# Antibody side chains at a helical site on a VapC toxin

A binder to this site on a Prevotellaceae VapC family toxin, from a type II toxin-antitoxin system, faced a mixed chemical problem. Helices presented aromatic and aliphatic side chains to be covered, while charged side chains and exposed backbone nearby needed polar partners or access to water. Variants of an antibody Fv were each compared with the working design, the best up to that point. All structures were modelled, and their binding effects were predicted rather than measured.

Target sequence: MNYLLDTNICVYFMRGKRNVAAKISEIGQEHFFISEMTLGELLYGAQCSDRPSENIRAVHVFCQYVTILPMANIWNEFAVQKAFLRKKGQLIEDADIIIGTTAIINNMVMVTENVKHIGRLNGIVVVNWMEK

Starting design: VH: QVQLQESGPGLVKPSETLSLTCTVSGFSMFGQFFHWVRQAPGKGLEWLGVISFFGYAEYNTPFTSRLTISVDTSKNQFSLKLSSVTAADTAVYYCARQAESYFDHWGQGTLVTVSS VL: EIVLTQSPDFQSVTPKEKVTITCRASQSIGTDLHWYQQKPDQSPKLLIKHASTLVSGIPSRFSGSGSGTDFTLTINSLEAEDAATYYCQQFALDEWTFGQGTKLEIK

In silico complex, binder last:
């Protein structure tokens, strides 16, 4: 089973929160993926931190342990998903549509706490590791 | 066998930098989080900071300007540097491994005395 | 900012008595409260995790209880070797915090 991690899940992993590190270790790192959008969000968070240089380096090292998926091939499906949500009056943030579309195109389970909003995407499979 | 062991100079002069290394063995550092905790003589435990195996660190607020924690997974080590030390930094320094939200293994501790 | 306040700071105790130590959190932390024992000149040792789960190898005379803000460590029949300092610790709200410690001495 291959998983796409949303940005908050990556932050939990990096900060040792919510037992995310234990779950990734148990399943195996080869099964974990992030969007280029998530890479951008992690780098932005590092730039905003008290120690930007250290935290940017940490993001780059973290990225050696996951596979980063490109955005170049998602734009047709992004447009389909966004139009679908707009017709229903259920738009969500563009970053979430981009990340969720990446999971759909690559047949991955998206790991997120934002099940309600991300689950609006047509054909997405989501899991919330924080619920049990 | 999970083991953590602190090492470094036991005496540091005021205004200099306190530098310690923790060597880990018996487990892979991958996915793990490593902490420094200190205890001044006769005092309680004080959390200093944490580092992940990939180098993401967080520090206790009073130490953010003076403390740097680093990790070298190729050597199975993580380290602490505390700059501009005073007598108030005299303490036993412990390294510890995080499990979930607690510390499941501790080093033996090393006393560092800040004195002229 | 989470503050953990232990009571008492110090207690002189008699062997075979029941001893109760409390830890109060300044905000609710659920059951994310852990207890450590530190004997003189030793590193801390985990006794109880998640408020009430006894760690493997710890004698059954130790127990923990509580949730939210009020937590208790109980030693049901004190032994001489239990003379130590006890610390509570939490990480529920993004900070690693220890209580100030409770020292137990044998009368």
């Amino acid at each position: 089973m291959n998983y796409l991690l949303d940005t908050n899940i990556c932050v939990y992993f990096m900060r040792g929160k919510r037992n995310v590190a234990a779950k990734i270790s148990e399943i195996g790192q080869e099964h974990f993926f992030i969007s280029e959008m998530t890479l951008g969000e992690l780098l932005y968070g590092a730039q905003c931190s008290d120690r930007p240089s250290e935290n940017i380096r940490a993001v780059h090292v973290f990225c050696q342990y996951v596979t980063i998926l490109p955005m170049a091939n998602i734009w047709n499906e992004f447009a389909v998903q966004k139009a679908f949500l707009r017709k229903k009056g259920q738009l969500i943030e563009d970053a979430d549509i981009i990340i969720g579309t990446t999971a759909i195109i690559n047949n991955m389970v998206m790991v997120t706490e934002n099940v309600k909003h991300i689950g609006r995407l047509n054909g997405i499979v989501v899991v919330n590791w924080m619920e049990k | 066998q999970v083991q953590l062991q602190e090492s470094g100079p036991g005496l540091v002069k005021p205004s200099e930098t306190l530098s310690l290394t923790c060597t880990v063995s018996g487990f892979s550092m991958f996915g793990q989080f490593f902490h420094w905790v200190r205890q001044a003589p006769g005092k309680g435990l004080e959390w200093l900071g944490v580092i992940s195996f990939f180098g993401y660190a967080e520090y206790n607020t009073p130490f953010t300007s003076r403390l740097t924690i680093s990790v070298d997974t190729s050597k199975n080590q993580f380290s602490l540097k505390l700059s501009s030390v005073t007598a108030a930094d005299t303490a036993v320094y412990y390294c510890a491994r995080q499990a979930e939200s607690y510390f499941d293994h501790w080093g033996q501790g090393t006393l560092v005395t800040v004195s002229s | 900012e989470i503050v953990l306040t232990q009571s008492p700071d110090f207690q002189s105790v008699t062997p075979k008595e029941k001893v109760t130590i409390t830890c109060r959190a300044s905000q609710s932390i659920g059951t994310d409260l852990h207890w450590y024992q530190q004997k003189p000149d030793q590193s801390p040792k985990l006794l109880i995790k998640h408020a009430s789960t006894l760690v493997s190898g710890i004698p059954s005379r130790f127990s923990g209880s509580g949730s939210g803000t009020d937590f208790t460590l109980t030693i049901n029949s004190l032994e001489a070797e239990d003379a130590a300092t006890y610390y509570c610790q939490q990480f529920a709200l993004d900070e690693w915090t220890f209580g100030q410690g409770t020292k137990l001495e044998i009368k």

Numbering runs sequentially along each chain. Antibody residues are marked heavy or light; all others belong to the target.

## Heavy-chain loops and the hydrophobic patch

The swap heavy Y59L replaced a CDR-H2 tyrosine that lay against target R51 and hydrogen-bonded to R51 and E54. It was computed to be unfavorable and was dropped. The variant could not be placed reliably, but leucine's inability to form side-chain hydrogen bonds offered a plausible cause.

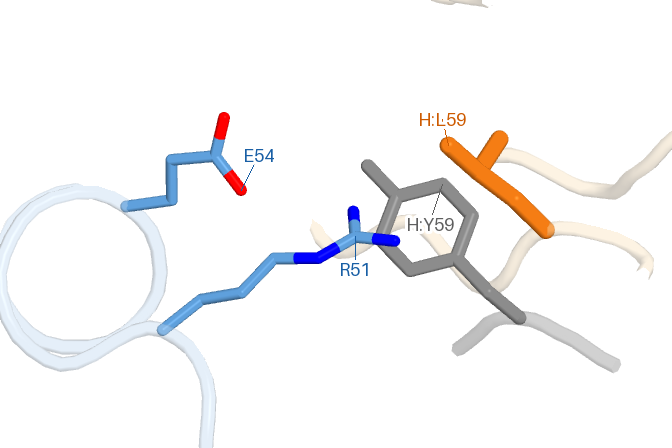
Heavy Y59L beside target R51 and E54, with the old side chain gray, the new one orange and target residues blue. Each close-up shows one of several predicted models, with close polar atoms joined by dashes; the description keeps to bonds found in a majority of the models.

Heavy F30K + F54V changed two phenylalanines, the first touching Q29 and Y65, the second a hydrophobic patch of F13, M14, A58, V61 and F62. The computed effect was roughly neutral, so the working design stood. Heavy K30 hydrogen-bonded to Q29 and still met Y65, while heavy V54 contacted M14, V61, F62 and Y65. Neither ring appeared indispensable.

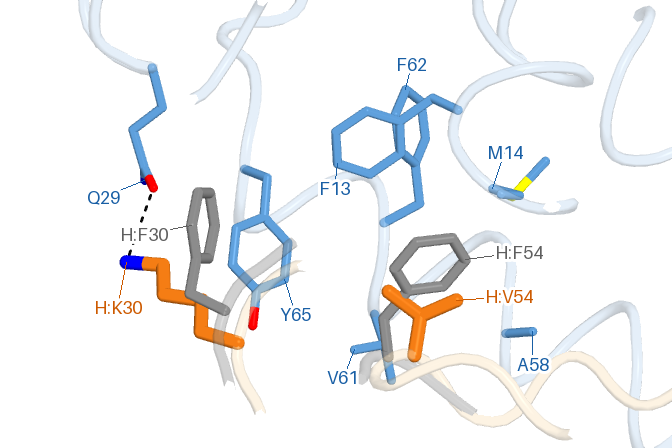
Heavy F30K + F54V with target F13, M14, Q29, V61, F62 and Y65.

Heavy F33Y added a hydroxyl to a CDR-H1 ring resting on M14, R15, G16 and A21. This swap was computed to be favorable and was carried forward. The tyrosine hydrogen-bonded to the backbone of F13 and stayed against R15, G16 and A21. Satisfying a backbone polar group probably outweighed losing its M14 contact and that of heavy F54 with A58.

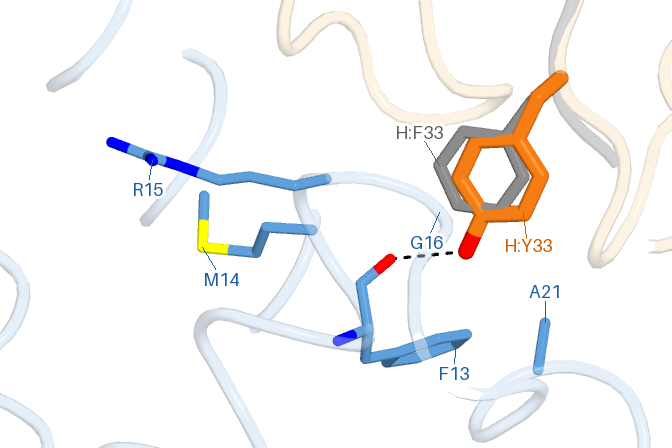
Heavy F33Y with target F13, M14, R15, G16 and A21.

Heavy F54Y made the same chemical change to the ring touching F13, M14, V61 and F62. The computed result was strongly unfavorable, and the phenylalanine stayed. No dependable pose emerged; the hydroxyl may have been crowded, or stripped of water without finding a partner in the nonpolar patch.

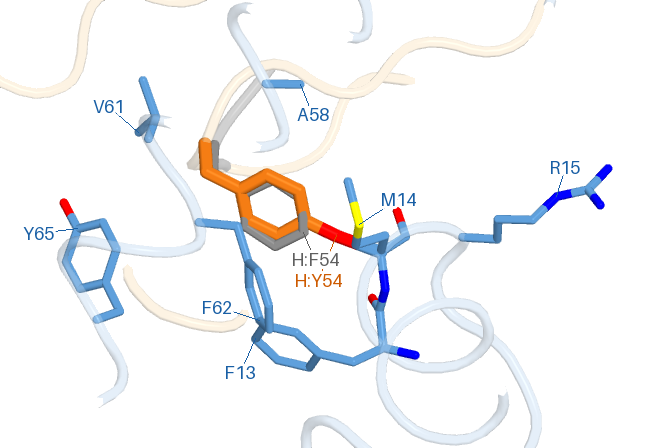
Heavy F54Y among target F13, M14, V61, F62 and Y65.

In heavy Y56S + light D94Y, the outgoing tyrosine had contacted M14, R15, N55 and A58 and hydrogen-bonded to R15, while the aspartate had formed a salt bridge with K17. Computed to be strongly unfavorable, the pair was discarded. Its binding geometry was uncertain, and losing either the broad ring or the charge pair could have been responsible.

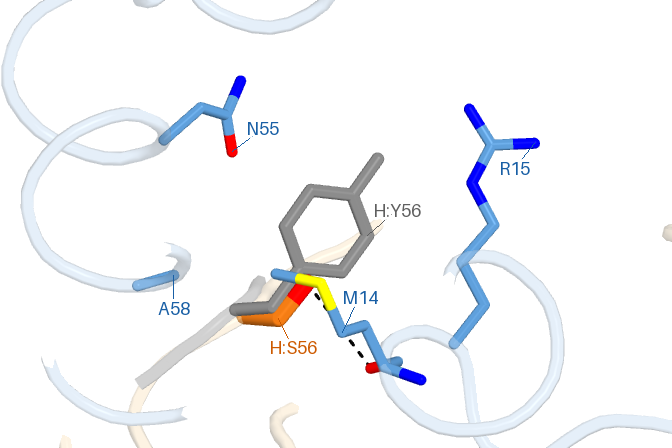
Heavy Y56S with target M14, R15, N55 and A58.

Heavy Y33F + S52T removed the hydroxyl bonded to the F13 backbone and enlarged a serine that only grazed M14. This variant was computed to be highly unfavorable and was set aside. It yielded no trustworthy pose. Reversing the earlier gain presumably contributed, and threonine's branch may have added crowding.

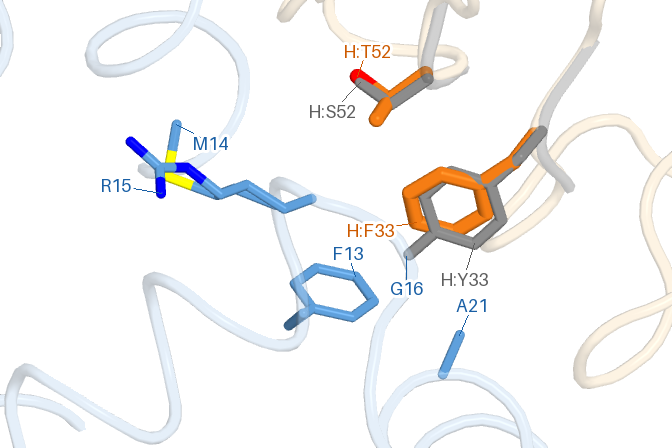
Heavy Y33F + S52T near target F13, M14, R15, G16 and A21.

Heavy F54R + Y56D exchanged the ring on the hydrophobic patch and the ring spanning M14, R15, N55 and A58 for charged groups. The computed effect was strongly unfavorable, and neither swap was kept. New contacts could not be assigned with confidence, but charges would likely be costly against this largely nonpolar surface.

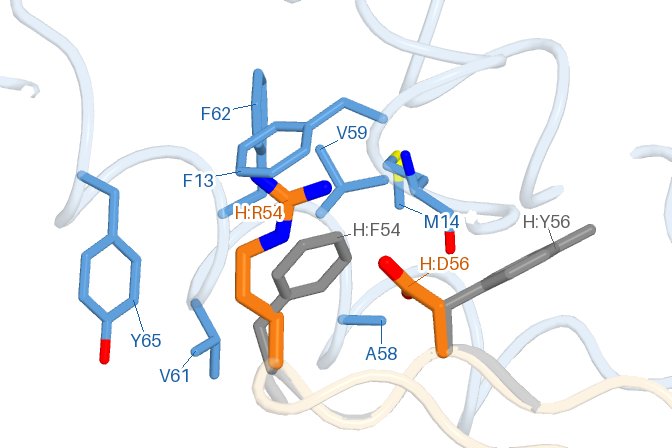
Heavy F54R + Y56D, laid onto the earlier design's pose, with target F13, M14, A58, V61, F62 and Y65.

Heavy Y33I + Y56L put aliphatic side chains in place of the tyrosines bonded to the F13 backbone and to R15, respectively. It was computed to be unfavorable and was not retained. Heavy I33 touched only G16, and heavy L56 kept its neighbors without the hydrogen bond. Heavy E58 shifted its salt bridge from R15 to K17, heavy F30 replaced heavy F53 against F13, and heavy S52 bonded to the M14 backbone. These adjustments apparently failed to make up for the tyrosines.

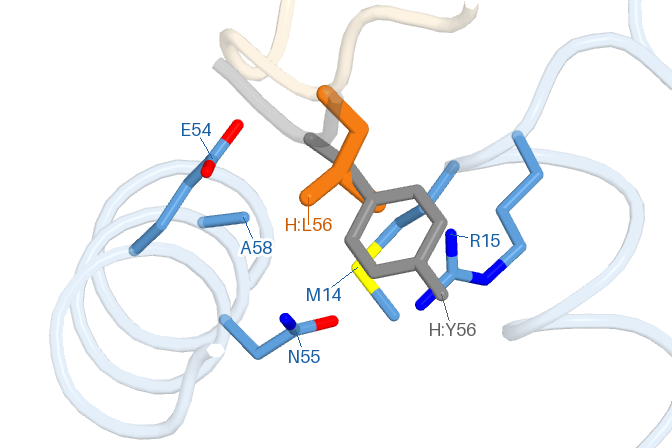
Heavy Y56L with target M14, R15, E54, N55 and A58.

## The basic loop and the adjoining helix

Light F91D + D94E altered two CDR-L3 residues that met K17, through nonpolar contact and a salt bridge respectively. Predicted binding was essentially unchanged, and the working design remained. Light D91 bonded to K17 through its backbone, light E94 formed a backbone hydrogen bond and a salt bridge with R15, and light W96 reached K17. Heavy F30 left Q29. The variant seemed to trade interactions of similar worth.

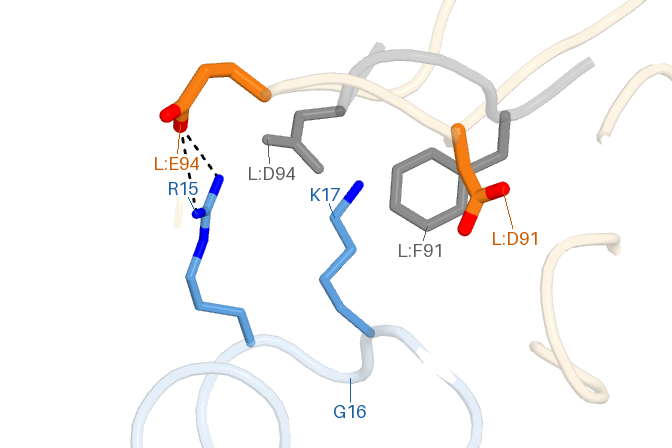
Light F91D + D94E beside target R15, G16 and K17.

Heavy G31Y introduced a side chain at a CDR-H1 glycine that scarcely reached A21. The swap was computed to be strongly favorable and entered the working design. The ring lay against F13, I24 and S25, and the tyrosine hydrogen-bonded to Q29, which heavy F30 no longer touched. It probably filled vacant space, covering nonpolar surface while pairing with a polar neighbor.

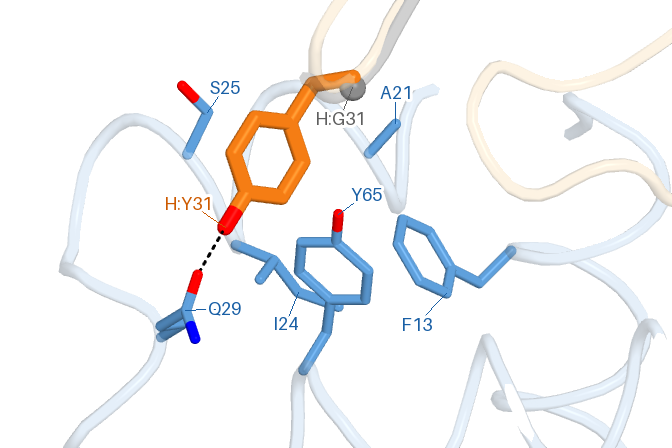
Heavy G31Y with target F13, A21, I24, S25, Q29 and Y65.

Heavy F30I + light F91G replaced rings touching Y65 and K17, respectively. Together the swaps were computed to be favorable, and both were kept. Heavy I30 only brushed Y65, the light G91 backbone bonded to K17, and light W96 met K17 as light D94 lost its salt bridge. These contacts did not clearly explain the gain or assign it to either swap.

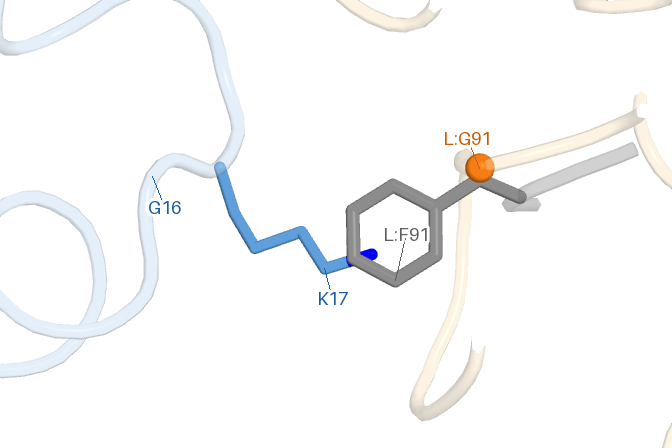
Light F91G beside target G16 and K17.

Heavy Y31V + light A92S changed the tyrosine engaging F13, I24, S25 and Q29, and an alanine at the fringe of K17 and R18. The outcome was computed to be strongly unfavorable, leaving the working design in place. Heavy V31 reached only F13 and A21, and light S92 made no persistent target contact. Valine's shorter reach was the likelier cause.

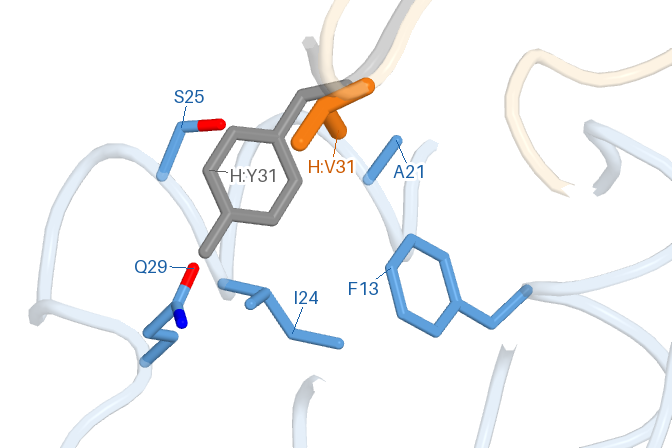
Heavy Y31V with target F13, A21, I24, S25 and Q29.

## The surface around target F13 and Y65

Heavy F54L + light L93V replaced the ring on F13, M14, V61 and F62 and a leucine whose backbone bonded to K17. Computed to be favorable, the pair was adopted. Heavy L54 preserved those contacts and, like heavy Y31, gained Y65. Light V93 had no stable target contact, and light W96 left K17. A flexible leucine may have fitted the patch better, although its contribution was not isolated.

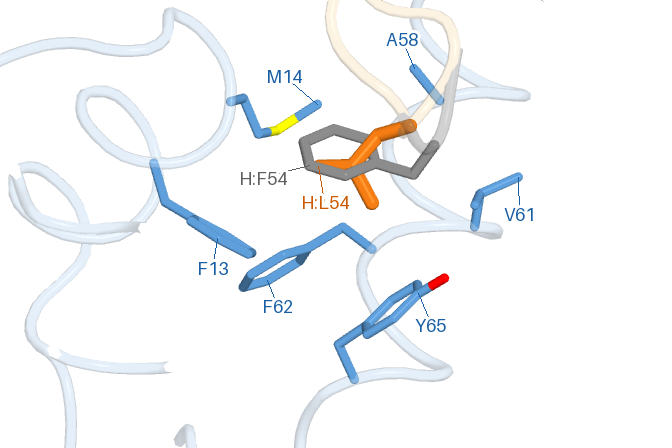
Heavy F54L among target F13, M14, A58, V61, F62 and Y65.

Heavy I30F + Y31D changed an isoleucine now resting on Y65 and the tyrosine contacting F13, I24, S25, Q29 and Y65. This combination was computed to be strongly unfavorable and was dropped. Heavy F30 still met Y65 and light D94 gained a salt bridge with R15, but heavy D31 merely skirted F13, A21 and S25. A short, charged side chain probably left the nonpolar surface poorly covered.

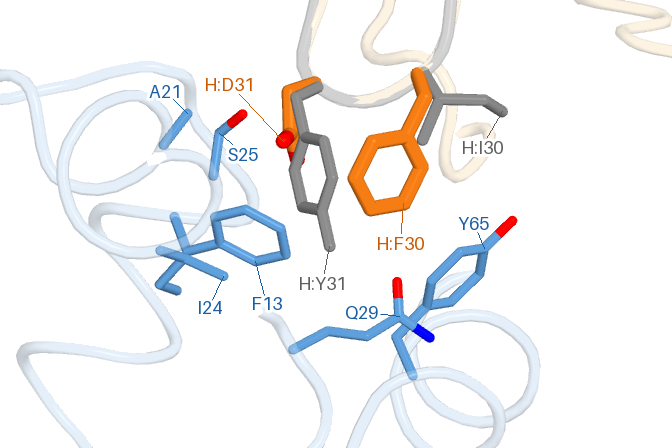
Heavy I30F + Y31D with target F13, A21, I24, S25, Q29 and Y65.

Heavy Y31F + S52Q removed the hydroxyl directed at Q29 and lengthened the serine at the edge of M14. The computed effect was highly unfavorable, and neither swap was retained. Heavy F31 touched F13, I24, S25 and Q29 but lost the hydrogen bond and Y65. Heavy Q52 bonded to the F13 backbone and contacted M14, which heavy L54 lost, while light D94 formed a salt bridge with R15. The missing hydroxyl, crowding by glutamine, or both could have caused the decline.

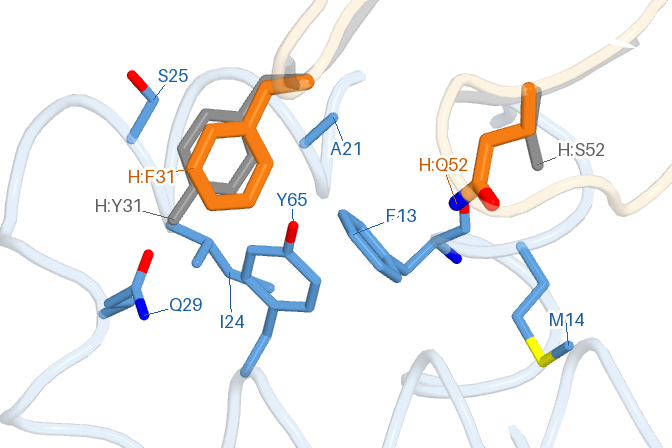
Heavy Y31F + S52Q with target F13, M14, I24, S25, Q29 and Y65.

## The interface as a whole

The best design carried heavy F30I + G31Y + F33Y + F54L and light F91G + L93V. It was computed to be far more favorable than the start, with a confidently predicted interface.

Final design: VH: QVQLQESGPGLVKPSETLSLTCTVSGFSMIYQYFHWVRQAPGKGLEWLGVISFLGYAEYNTPFTSRLTISVDTSKNQFSLKLSSVTAADTAVYYCARQAESYFDHWGQGTLVTVSS VL: EIVLTQSPDFQSVTPKEKVTITCRASQSIGTDLHWYQQKPDQSPKLLIKHASTLVSGIPSRFSGSGSGTDFTLTINSLEAEDAATYYCQQGAVDEWTFGQGTKLEIK

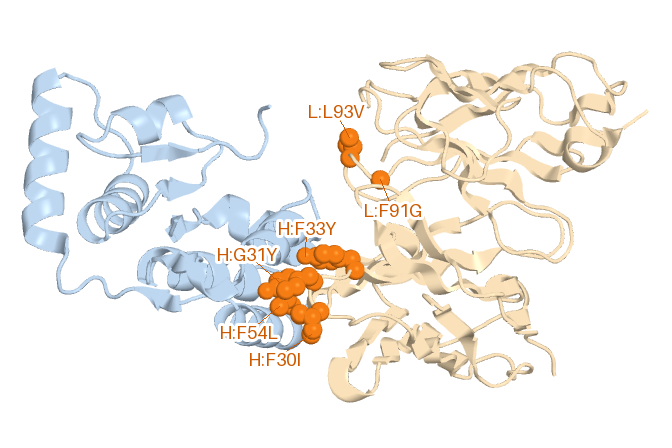
The final complex, with the target pale blue, the antibody pale orange and side chains differing from the start as orange spheres.

The predictions favored an interface carried by CDR-H1 and CDR-H2. Tyrosine suited places where a ring could cover surface near a polar partner: heavy 31 at Q29, heavy 33 at the F13 backbone and heavy 59 at R51. Heavy Y56 also appeared worth keeping, though it was changed only in pairs. Heavy 54 called for a purely nonpolar side chain, leucine in the best design, beside the unvaried heavy F53 and near the salt bridge from heavy E58 to R15. Heavy 30 and light 91 tolerated diverse residues, and a salt bridge to K17 was dispensable. The predictions argued against a hydroxyl at heavy 54 and, on the evidence of paired swaps, against charge there, short side chains at heavy 31 and added bulk at heavy 52.